# Shaping a minibinder against a flavin reductase-like protein

A tyrosine on one of the target's helices marks this binding site, offering a broad ring for packing and a hydroxyl for hydrogen bonding. The target is a flavin reductase-like domain-containing protein from Gammaproteobacteria, and the binder is a 72-residue miniprotein. Every structure and binding effect described here is predicted by computation, not measured.

Target sequence: MTTEIFKQALGRFATGVCVVNFLDGDVAEGVTISAFSSLSLAPQKVLFCLGNQGKSQQRFQQVDRFSISILTAEQTVLAYQFAGESRDGIESQLMTVDGLPAVRDALAVLVCAKGASYPEGDHDIVIGDVQQIVLGDSQKAPLLYYRSTMSEGPIYET

Starting binder: GLFHFDGPEDIDRVEQLIKQAKSVLDYMRQQKEGDGDGNFDLEFNSAEEKDLLKVLAELERALEELRRRRRQ

In silico complex, binder last:
Amino acid sequence: MTTEIFKQALGRFATGVCVVNFLDGDVAEGVTISAFSSLSLAPQKVLFCLGNQGKSQQRFQQVDRFSISILTAEQTVLAYQFAGESRDGIESQLMTVDGLPAVRDALAVLVCAKGASYPEGDHDIVIGDVQQIVLGDSQKAPLLYYRSTMSEGPIYET
Amino acid sequence: GLFHFDGPEDIDRVEQLIKQAKSVLDYMRQQKEGDGDGNFDLEFNSAEEKDLLKVLAELERALEELRRRRRQ
């Protein structure tokens, strides 16, 4: 079973795109994630999968709180910035929610306490205990990730 | 498309997005030389660059259109 076939199969599972933001010391940092899921309603929990072979895990190791921002299609460049190391111009695209960096004008922001982490191969499953939710403009199109391509998702009338 | 711009007042925003996209492209090209760990779940290095090049082209076309409308 090749890695390419595995990636092709998983790419057919369309997802949204999130940014997990946190403080690395006093510096706002973040990582772009497509492997996000709801987990529990009572208590309210989510999870995401964080690569554990690189810089993101090192920066995230001492973090006790983070935000998760669900992105709009207009935030595609920011998604690529937090997928890598480019940080030019991000300050005006972030806001502060309960002392944490988060993406300004996202579809939604979840403020989380960091829960348990479970190593599983080259990623950790990270639990987020949801502490606060900020809803954004529901009339904005979501950013979708499908077959390795970011695209504008559908807009629904209320 | 990914972006919806209303008129010439958006020119500075589009210019900034173009700058940011080019900075990401530069970074992606540097990473291919020796670091393939990636932060994106299920990474597709060449596909990601191609996708961002399409985004950049969309932004550049939008900028040209907005500048043309401003001159009128």
């Amino acid at each position: 079973m090749t890695t390419e076939i595995f990636k092709q199969a998983l790419g057919r599972f369309a997802t949204g795109v999130c940014v997990v933001n946190f403080l690395d010391g006093d510096v706002a940092e973040g990582v772009t994630i497509s492997a996000f899921s709801s987990l529990s309603l009572a208590p309210q929990k989510v999870l995401f999968c964080l690569g554990n072979q690189g810089k993101s895990q090192q920066r995230f190791q001492q973090v006790d709180r983070f935000s998760i921002s669900i992105l709009t299609a207009e935030q595609t460049v920011l998604a690529y910035q937090f997928a890598g190391e480019s940080r030019d111009g991000i300050e005006s695209q972030l806001m502060t929610v309960d002392g944490l960096p988060a993406v300004r004008d996202a579809l939604a922001v979840l403020v989380c306490a960091k829960g348990a982490s479970y190593p599983e191969g080259d990623h950790d499953i990270v639990i987020g205990d949801v502490q606060q939710i900020v809803l954004g403009d529901s009339q904005k199109a979501p950013l979708l990730y499908y077959r390795s391509t970011m695209s504008e998702g559908p807009i629904y009338e209320t | 498309g990914l972006f919806h711009f209303d008129g010439p007042e958006d020119i500075d925003r589009v210019e900034q997005l173009i700058k940011q996209a080019k900075s990401v492209l530069d970074y992606m090209r540097q990473q291919k030389e020796g670091d393939g760990d990636g932060n994106f779940d299920l990474e597709f290095n060449s596909a990601e660059e191609k996708d961002l090049l399409k985004v950049l082209a969309e932004l550049e076309r939008a900028l040209e259109e907005l500048r043309r409308r401003r001159r009128q």

That tyrosine is the target's Tyr80. The binder surrounds it with Val24 and Met28 from its first helix and Glu48, Asp51 and Leu52 from its second, while the N-terminal loop and the loop connecting the helices reach neighbouring surfaces. Each mutant is made from, and compared with, the working design, meaning the best binder so far.

## The connecting loop and its neighbours

The first mutant has serine in place of Gly1 and proline in place of Phe44, and its predicted affinity is much lower. The original loop residues only graze the target, at Glu152 and Tyr145 respectively, yet the mutant cannot be placed reliably. Such light contacts do not explain the loss, although proline may restrict the connecting loop's shape.

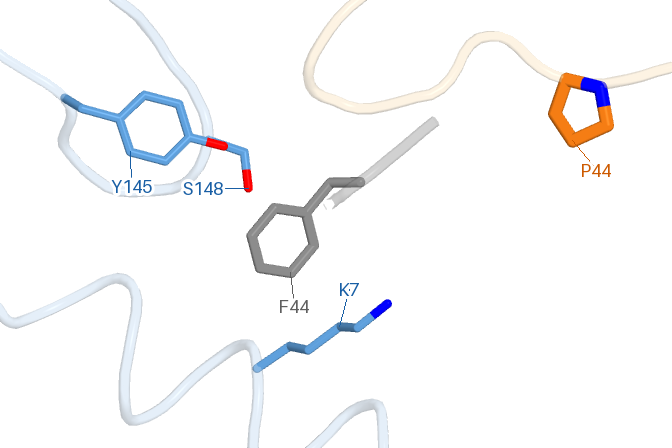
Proline (new, orange) in place of Phe44 (old, gray), overlaid on the earlier pose, with target Lys7, Tyr145 and Ser148 in blue. Each close-up shows one of several predicted models, with close polar atoms joined by dashes; a bond that most other predictions lack is treated as absent in the text.

Asparagine in place of Asp41 leaves predicted affinity essentially unchanged. The aspartate brushes target Ser34, Ala35, His123 and Tyr145, and the amide is just as loosely engaged with target Lys7, Leu10 and Ser34. The charge seems to contribute little, and the substitution is not kept.

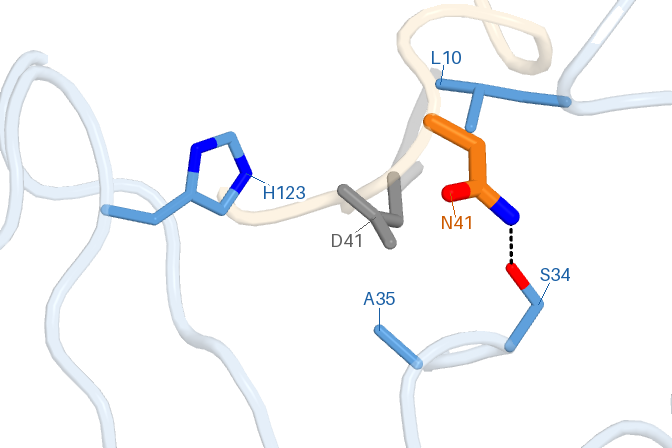
Asparagine in place of Asp41, with target Leu10, Ser34, Ala35 and His123.

With proline in place of Glu43, predicted affinity again holds about level. A faint contact with target Lys7 gives way to faint ones with Leu10 and Ser34. Binder Asn45 and Ala47 gain packing against target Tyr145 and Tyr80 respectively, while binder Glu48 leaves Tyr80 and Asp51 loses its hydrogen bonds. These changes may offset one another. The starting design stays.

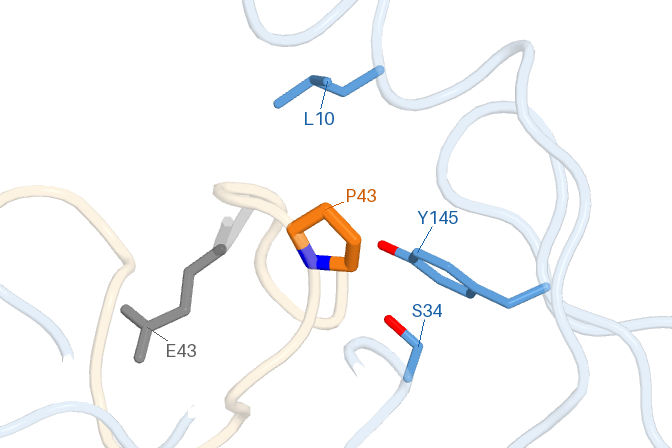
Proline in place of Glu43, with the old binder overlaid on the new pose beside target Leu10, Ser34 and Tyr145.

## The helices around the tyrosine

Proline in place of Ala21, together with isoleucine in place of Ala47, lowers predicted affinity sharply. In the first helix, Ala21 rests against target Val77, and in the second, Ala47 just reaches target Ser148. The mutant has no dependable bound arrangement and is dropped. Proline lacks the backbone hydrogen that a helix uses, and isoleucine adds branched bulk, so either could be responsible.

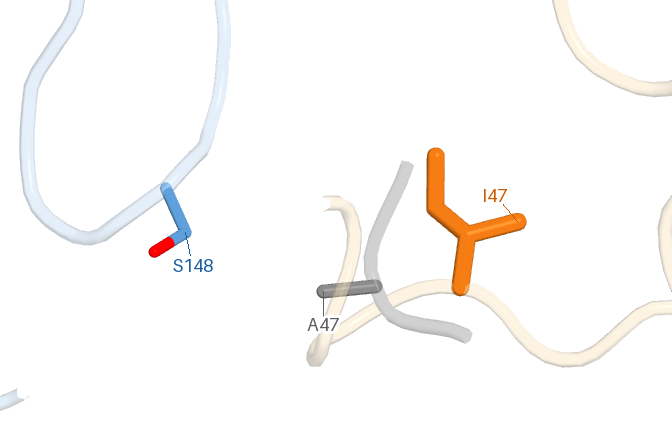
Isoleucine in place of Ala47, with target Ser148.

Arginine in place of Lys54, in the second helix, gives higher predicted affinity. The lysine has no lasting contact with the target, whereas arginine hydrogen-bonds to the backbone of target Met150. Its longer reach and branched hydrogen-bond donor group probably suit an exposed carbonyl. Elsewhere, binder Val55 settles against target Thr76, and binder Gln20 loses its bond to target Gln81. This mutant becomes the working design.

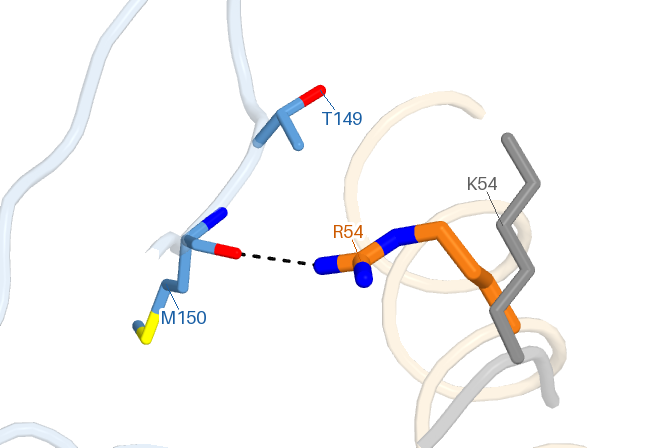
Arginine in place of Lys54, with target Thr149 and Met150.

With phenylalanine in place of Val24, predicted affinity is far lower. The valine fits against target Tyr80 and Gln81, and no convincing complex emerges once it is replaced. Both side chains are hydrophobic, so the likely problem is size, with too little room for a ring between the helices. Valine stays.

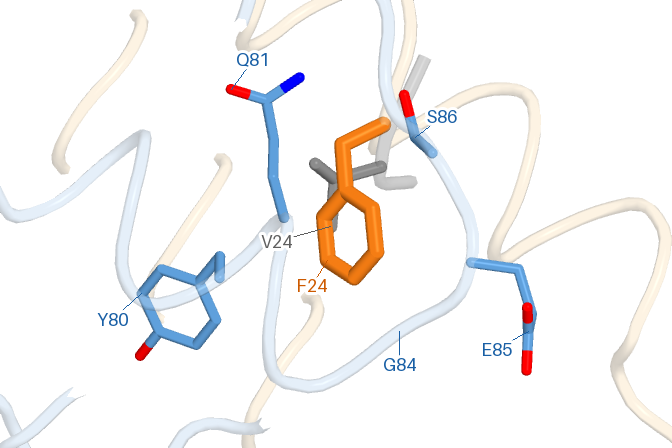
Phenylalanine in place of Val24, with target Tyr80, Gln81 and Gly84 to Ser86.

The next mutant carries asparagine in place of Leu52 and phenylalanine in place of Val55, and has much lower predicted affinity. The original second-helix residues lie against target Tyr80 and Thr76 respectively, while the mutant's position on the target is uncertain. Burying a polar amide could be costly, as could crowding in a ring, but the pair does not separate these effects. Neither is kept.

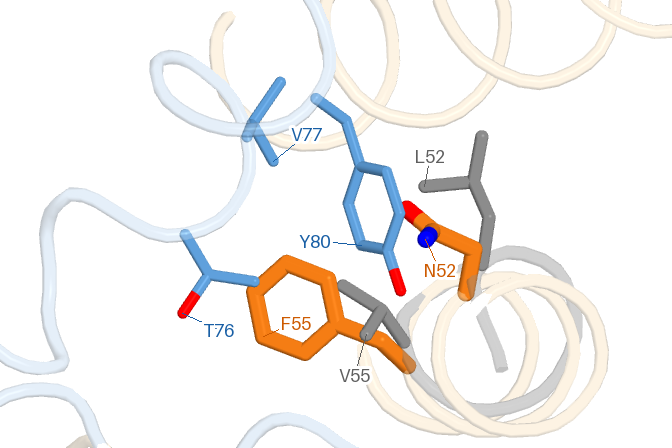
Asparagine in place of Leu52 and phenylalanine in place of Val55, overlaid on the earlier pose with target Thr76, Val77 and Tyr80.

Glutamate in place of Asp51 makes predicted affinity far lower. The aspartate hydrogen-bonds to target Tyr80 and the backbone of Met150, and lies against Tyr80 and Thr149. Glutamate retains only the Thr149 contact. Binder Arg54 also loses its bond to Met150, and binder Leu17 leaves target Val77, though some contacts form elsewhere. Since the charge is the same, the extra methylene probably spoils the hydrogen-bond geometry. Aspartate remains.

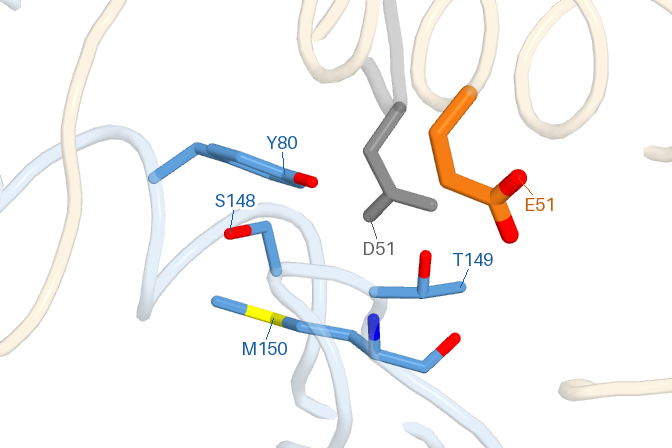
Glutamate in place of Asp51, with target Tyr80, Ser148, Thr149 and Met150.

## The loops flanking the helices

Aspartate in place of Phe40, combined with leucine in place of Phe44, yields higher predicted affinity. Phe40 lies against target Thr32, Ala83, Tyr145 and Met150, whereas aspartate only skims target Gly51 and His123. Position 44 goes from grazing target Tyr145 to packing against Tyr80 and Ala83. The binder shifts, and its Asp41 now meets target Ile33 and bonds to the backbone of Ser34. The loop seems to find a better overall fit, though neither substitution can take sole credit. Both are carried forward.

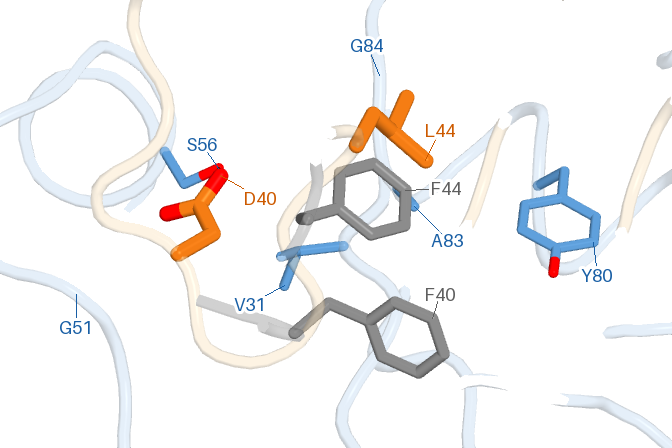
Aspartate in place of Phe40 and leucine in place of Phe44, with the old binder overlaid on the new pose beside target Gly51, Tyr80 and Ala83.

Serine in place of Asn39 makes no appreciable difference to predicted affinity. Neither small polar side chain holds a persistent target contact in this comparison, which may explain the tolerance. The working design keeps asparagine.

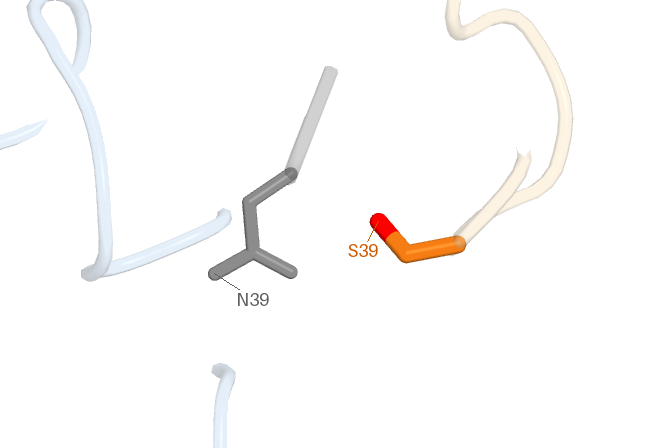
Serine in place of Asn39, with the old binder overlaid on the new pose and no target residue near enough to draw.

For lysine in place of Leu2 with alanine in place of Asp40, predicted affinity is lower. Leucine touches target Thr76 and Ser151, while lysine trades Thr76 for target Ala73 and bonds to the Met150 backbone. Alanine, like aspartate, hardly reaches the target. Despite new contacts with target Gly89, hydrogen bonds disappear between binder His4 and target Glu152 and between binder Asp41 and target Ser34. Those losses may outweigh the gains, and the pair is set aside.

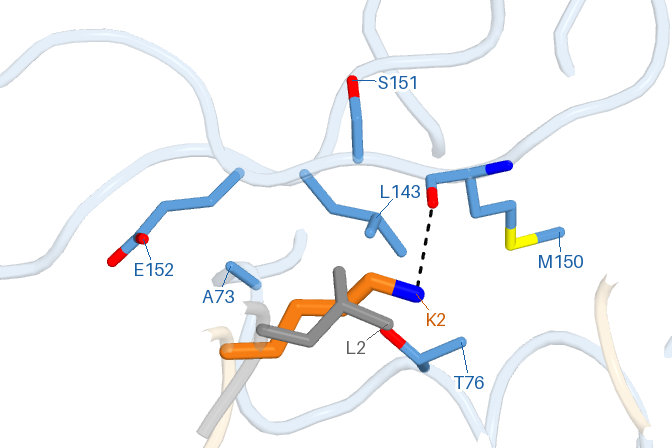
Lysine in place of Leu2, with target Ala73, Thr76, Met150, Ser151 and Glu152.

Aspartate in place of Glu43 leaves predicted affinity about where it is. In the working design, the glutamate now forms a salt bridge with target Lys7. The shorter acid gives this up and brushes target Ile33 and Cys49 as the binder shifts. The bridge therefore looks dispensable, though glutamate stays.

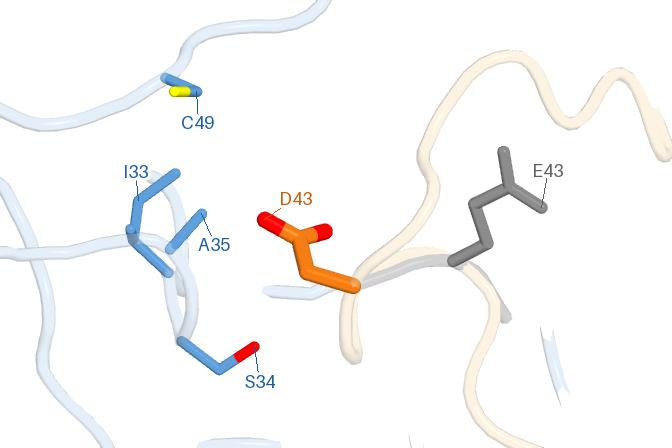
Aspartate in place of Glu43, with the old binder overlaid on the new pose beside target Ile33, Ser34, Ala35 and Cys49.

With tyrosine in place of Phe3 and arginine in place of Lys19, predicted affinity is higher. In the N-terminal loop, phenylalanine touches only target Glu74. Tyrosine lies against target Glu74, Thr76 and Val77 and hydrogen-bonds to their backbone, where a helix begins and backbone groups often lack partners. Position 19, in the first helix, merely grazes target Asp88 either way. The contacts suggest a role for the new hydroxyl, but no mutant isolates it. Both substitutions join the working design.

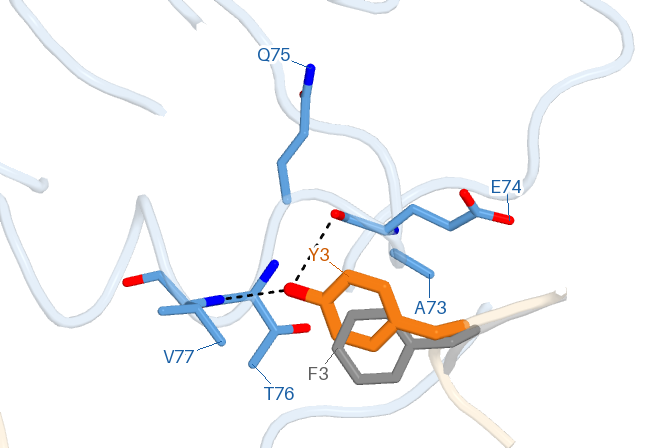
Tyrosine in place of Phe3, with target residues Ala73 to Val77.

## The second helix and the rim of the site

Histidine in place of Asp51 results in lower predicted affinity. It preserves the hydrogen bonds to target Tyr80 and the Met150 backbone and adds packing against both, but binder His4 loses its hold on target Glu74 and Glu152. Keeping the local bonds may be why histidine costs less than glutamate, while its bulk may disturb the N-terminal loop. It is not adopted.

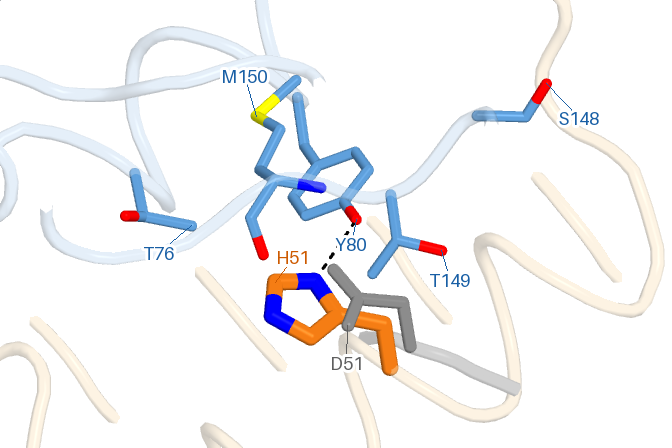
Histidine in place of Asp51, with target Thr76, Tyr80, Thr149 and Met150.

Arginine in place of Glu43, alongside tyrosine in place of Asp51, sends predicted affinity much lower. Arginine puts a positive charge beside target Lys7, where the salt bridge was. Tyrosine presses against target Thr76, Tyr80 and Met150 without aspartate's hydrogen bonds, and binder Leu2 leaves target Thr76 and Ser151. Repulsion, crowding and lost bonds could all contribute, and the working design stands.

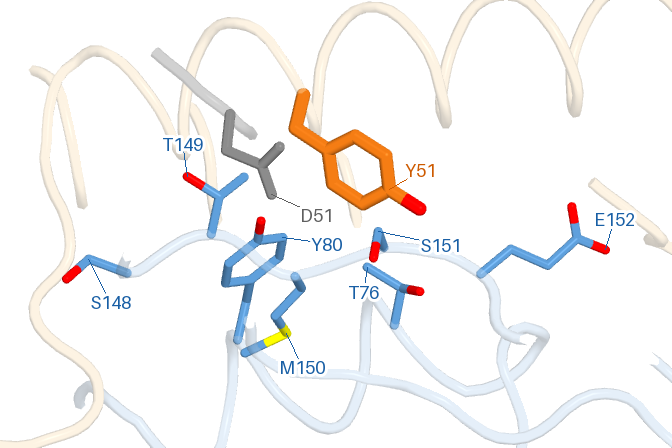
Tyrosine in place of Asp51, with target Thr76, Tyr80 and Ser148 to Glu152.

Methionine in place of Gln16 and asparagine in place of Asp41 together leave predicted affinity much the same. In the first helix, glutamine's bond to the backbone of target Gly89 gives way to light touches on Gly89, Ser92 and Gln93. Asparagine keeps the packing against target Ile33, adds Leu50 and hydrogen-bonds to His123. The effects may cancel or may both be small, and neither substitution is kept.

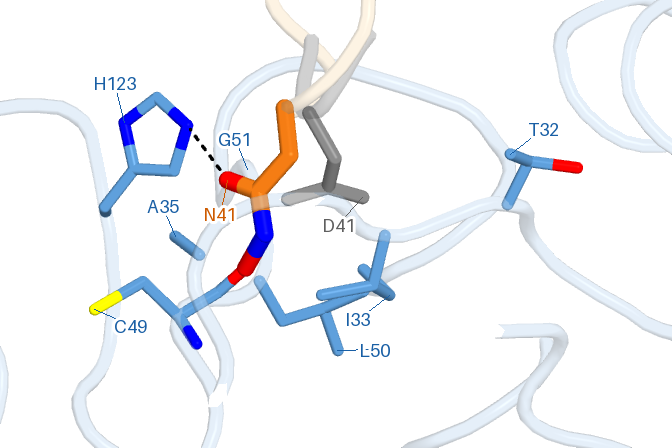
Asparagine in place of Asp41, with target Ile33, Leu50 and His123.

## The whole interface

The best design has tyrosine in place of Phe3, arginine in place of both Lys19 and Lys54, aspartate in place of Phe40 and leucine in place of Phe44. Its predicted affinity is much higher than the starting binder's, and its interface is modelled with confidence.

Final binder: GLYHFDGPEDIDRVEQLIRQAKSVLDYMRQQKEGDGDGNDDLELNSAEEKDLLRVLAELERALEELRRRRRQ

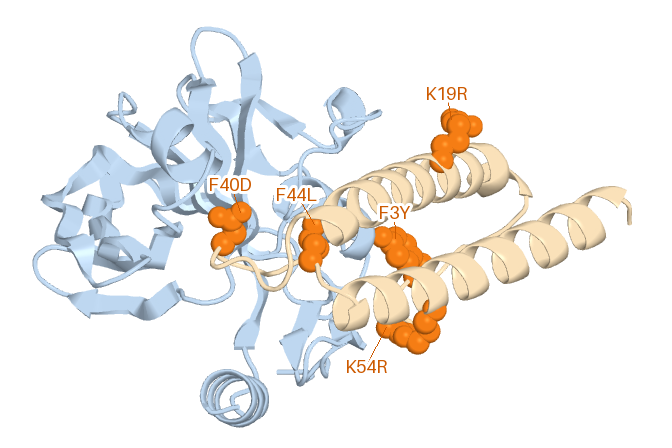
The final complex, with the target pale blue, the binder pale orange and side chains that differ from the start as orange spheres.

The predictions favor a close-fitting hydrophobic surround for target Tyr80, supplied by binder Val24, Met28, Leu44 and Leu52. Beside it, binder Leu17, Ala21 and Val55 cover target Val77 and Thr76, and binder Leu42 occupies the patch that Phe40 covers at the start. They also favor polar groups that reach the target's backbone: a short aspartate at binder position 51 linking target Tyr80 and Met150, arginine at 54 reaching Met150, and, on the evidence of a paired substitution, tyrosine at 3.

Binder positions 39, 41 and 43 tolerate modest changes. The clearest things to avoid are an aromatic ring at 24 and a larger side chain at 51. Paired substitutions also argue, less directly, against proline at 21 or 44, added bulk at 47 or 55, a polar residue at 52, and positive charge at 2 or facing the target's Lys7.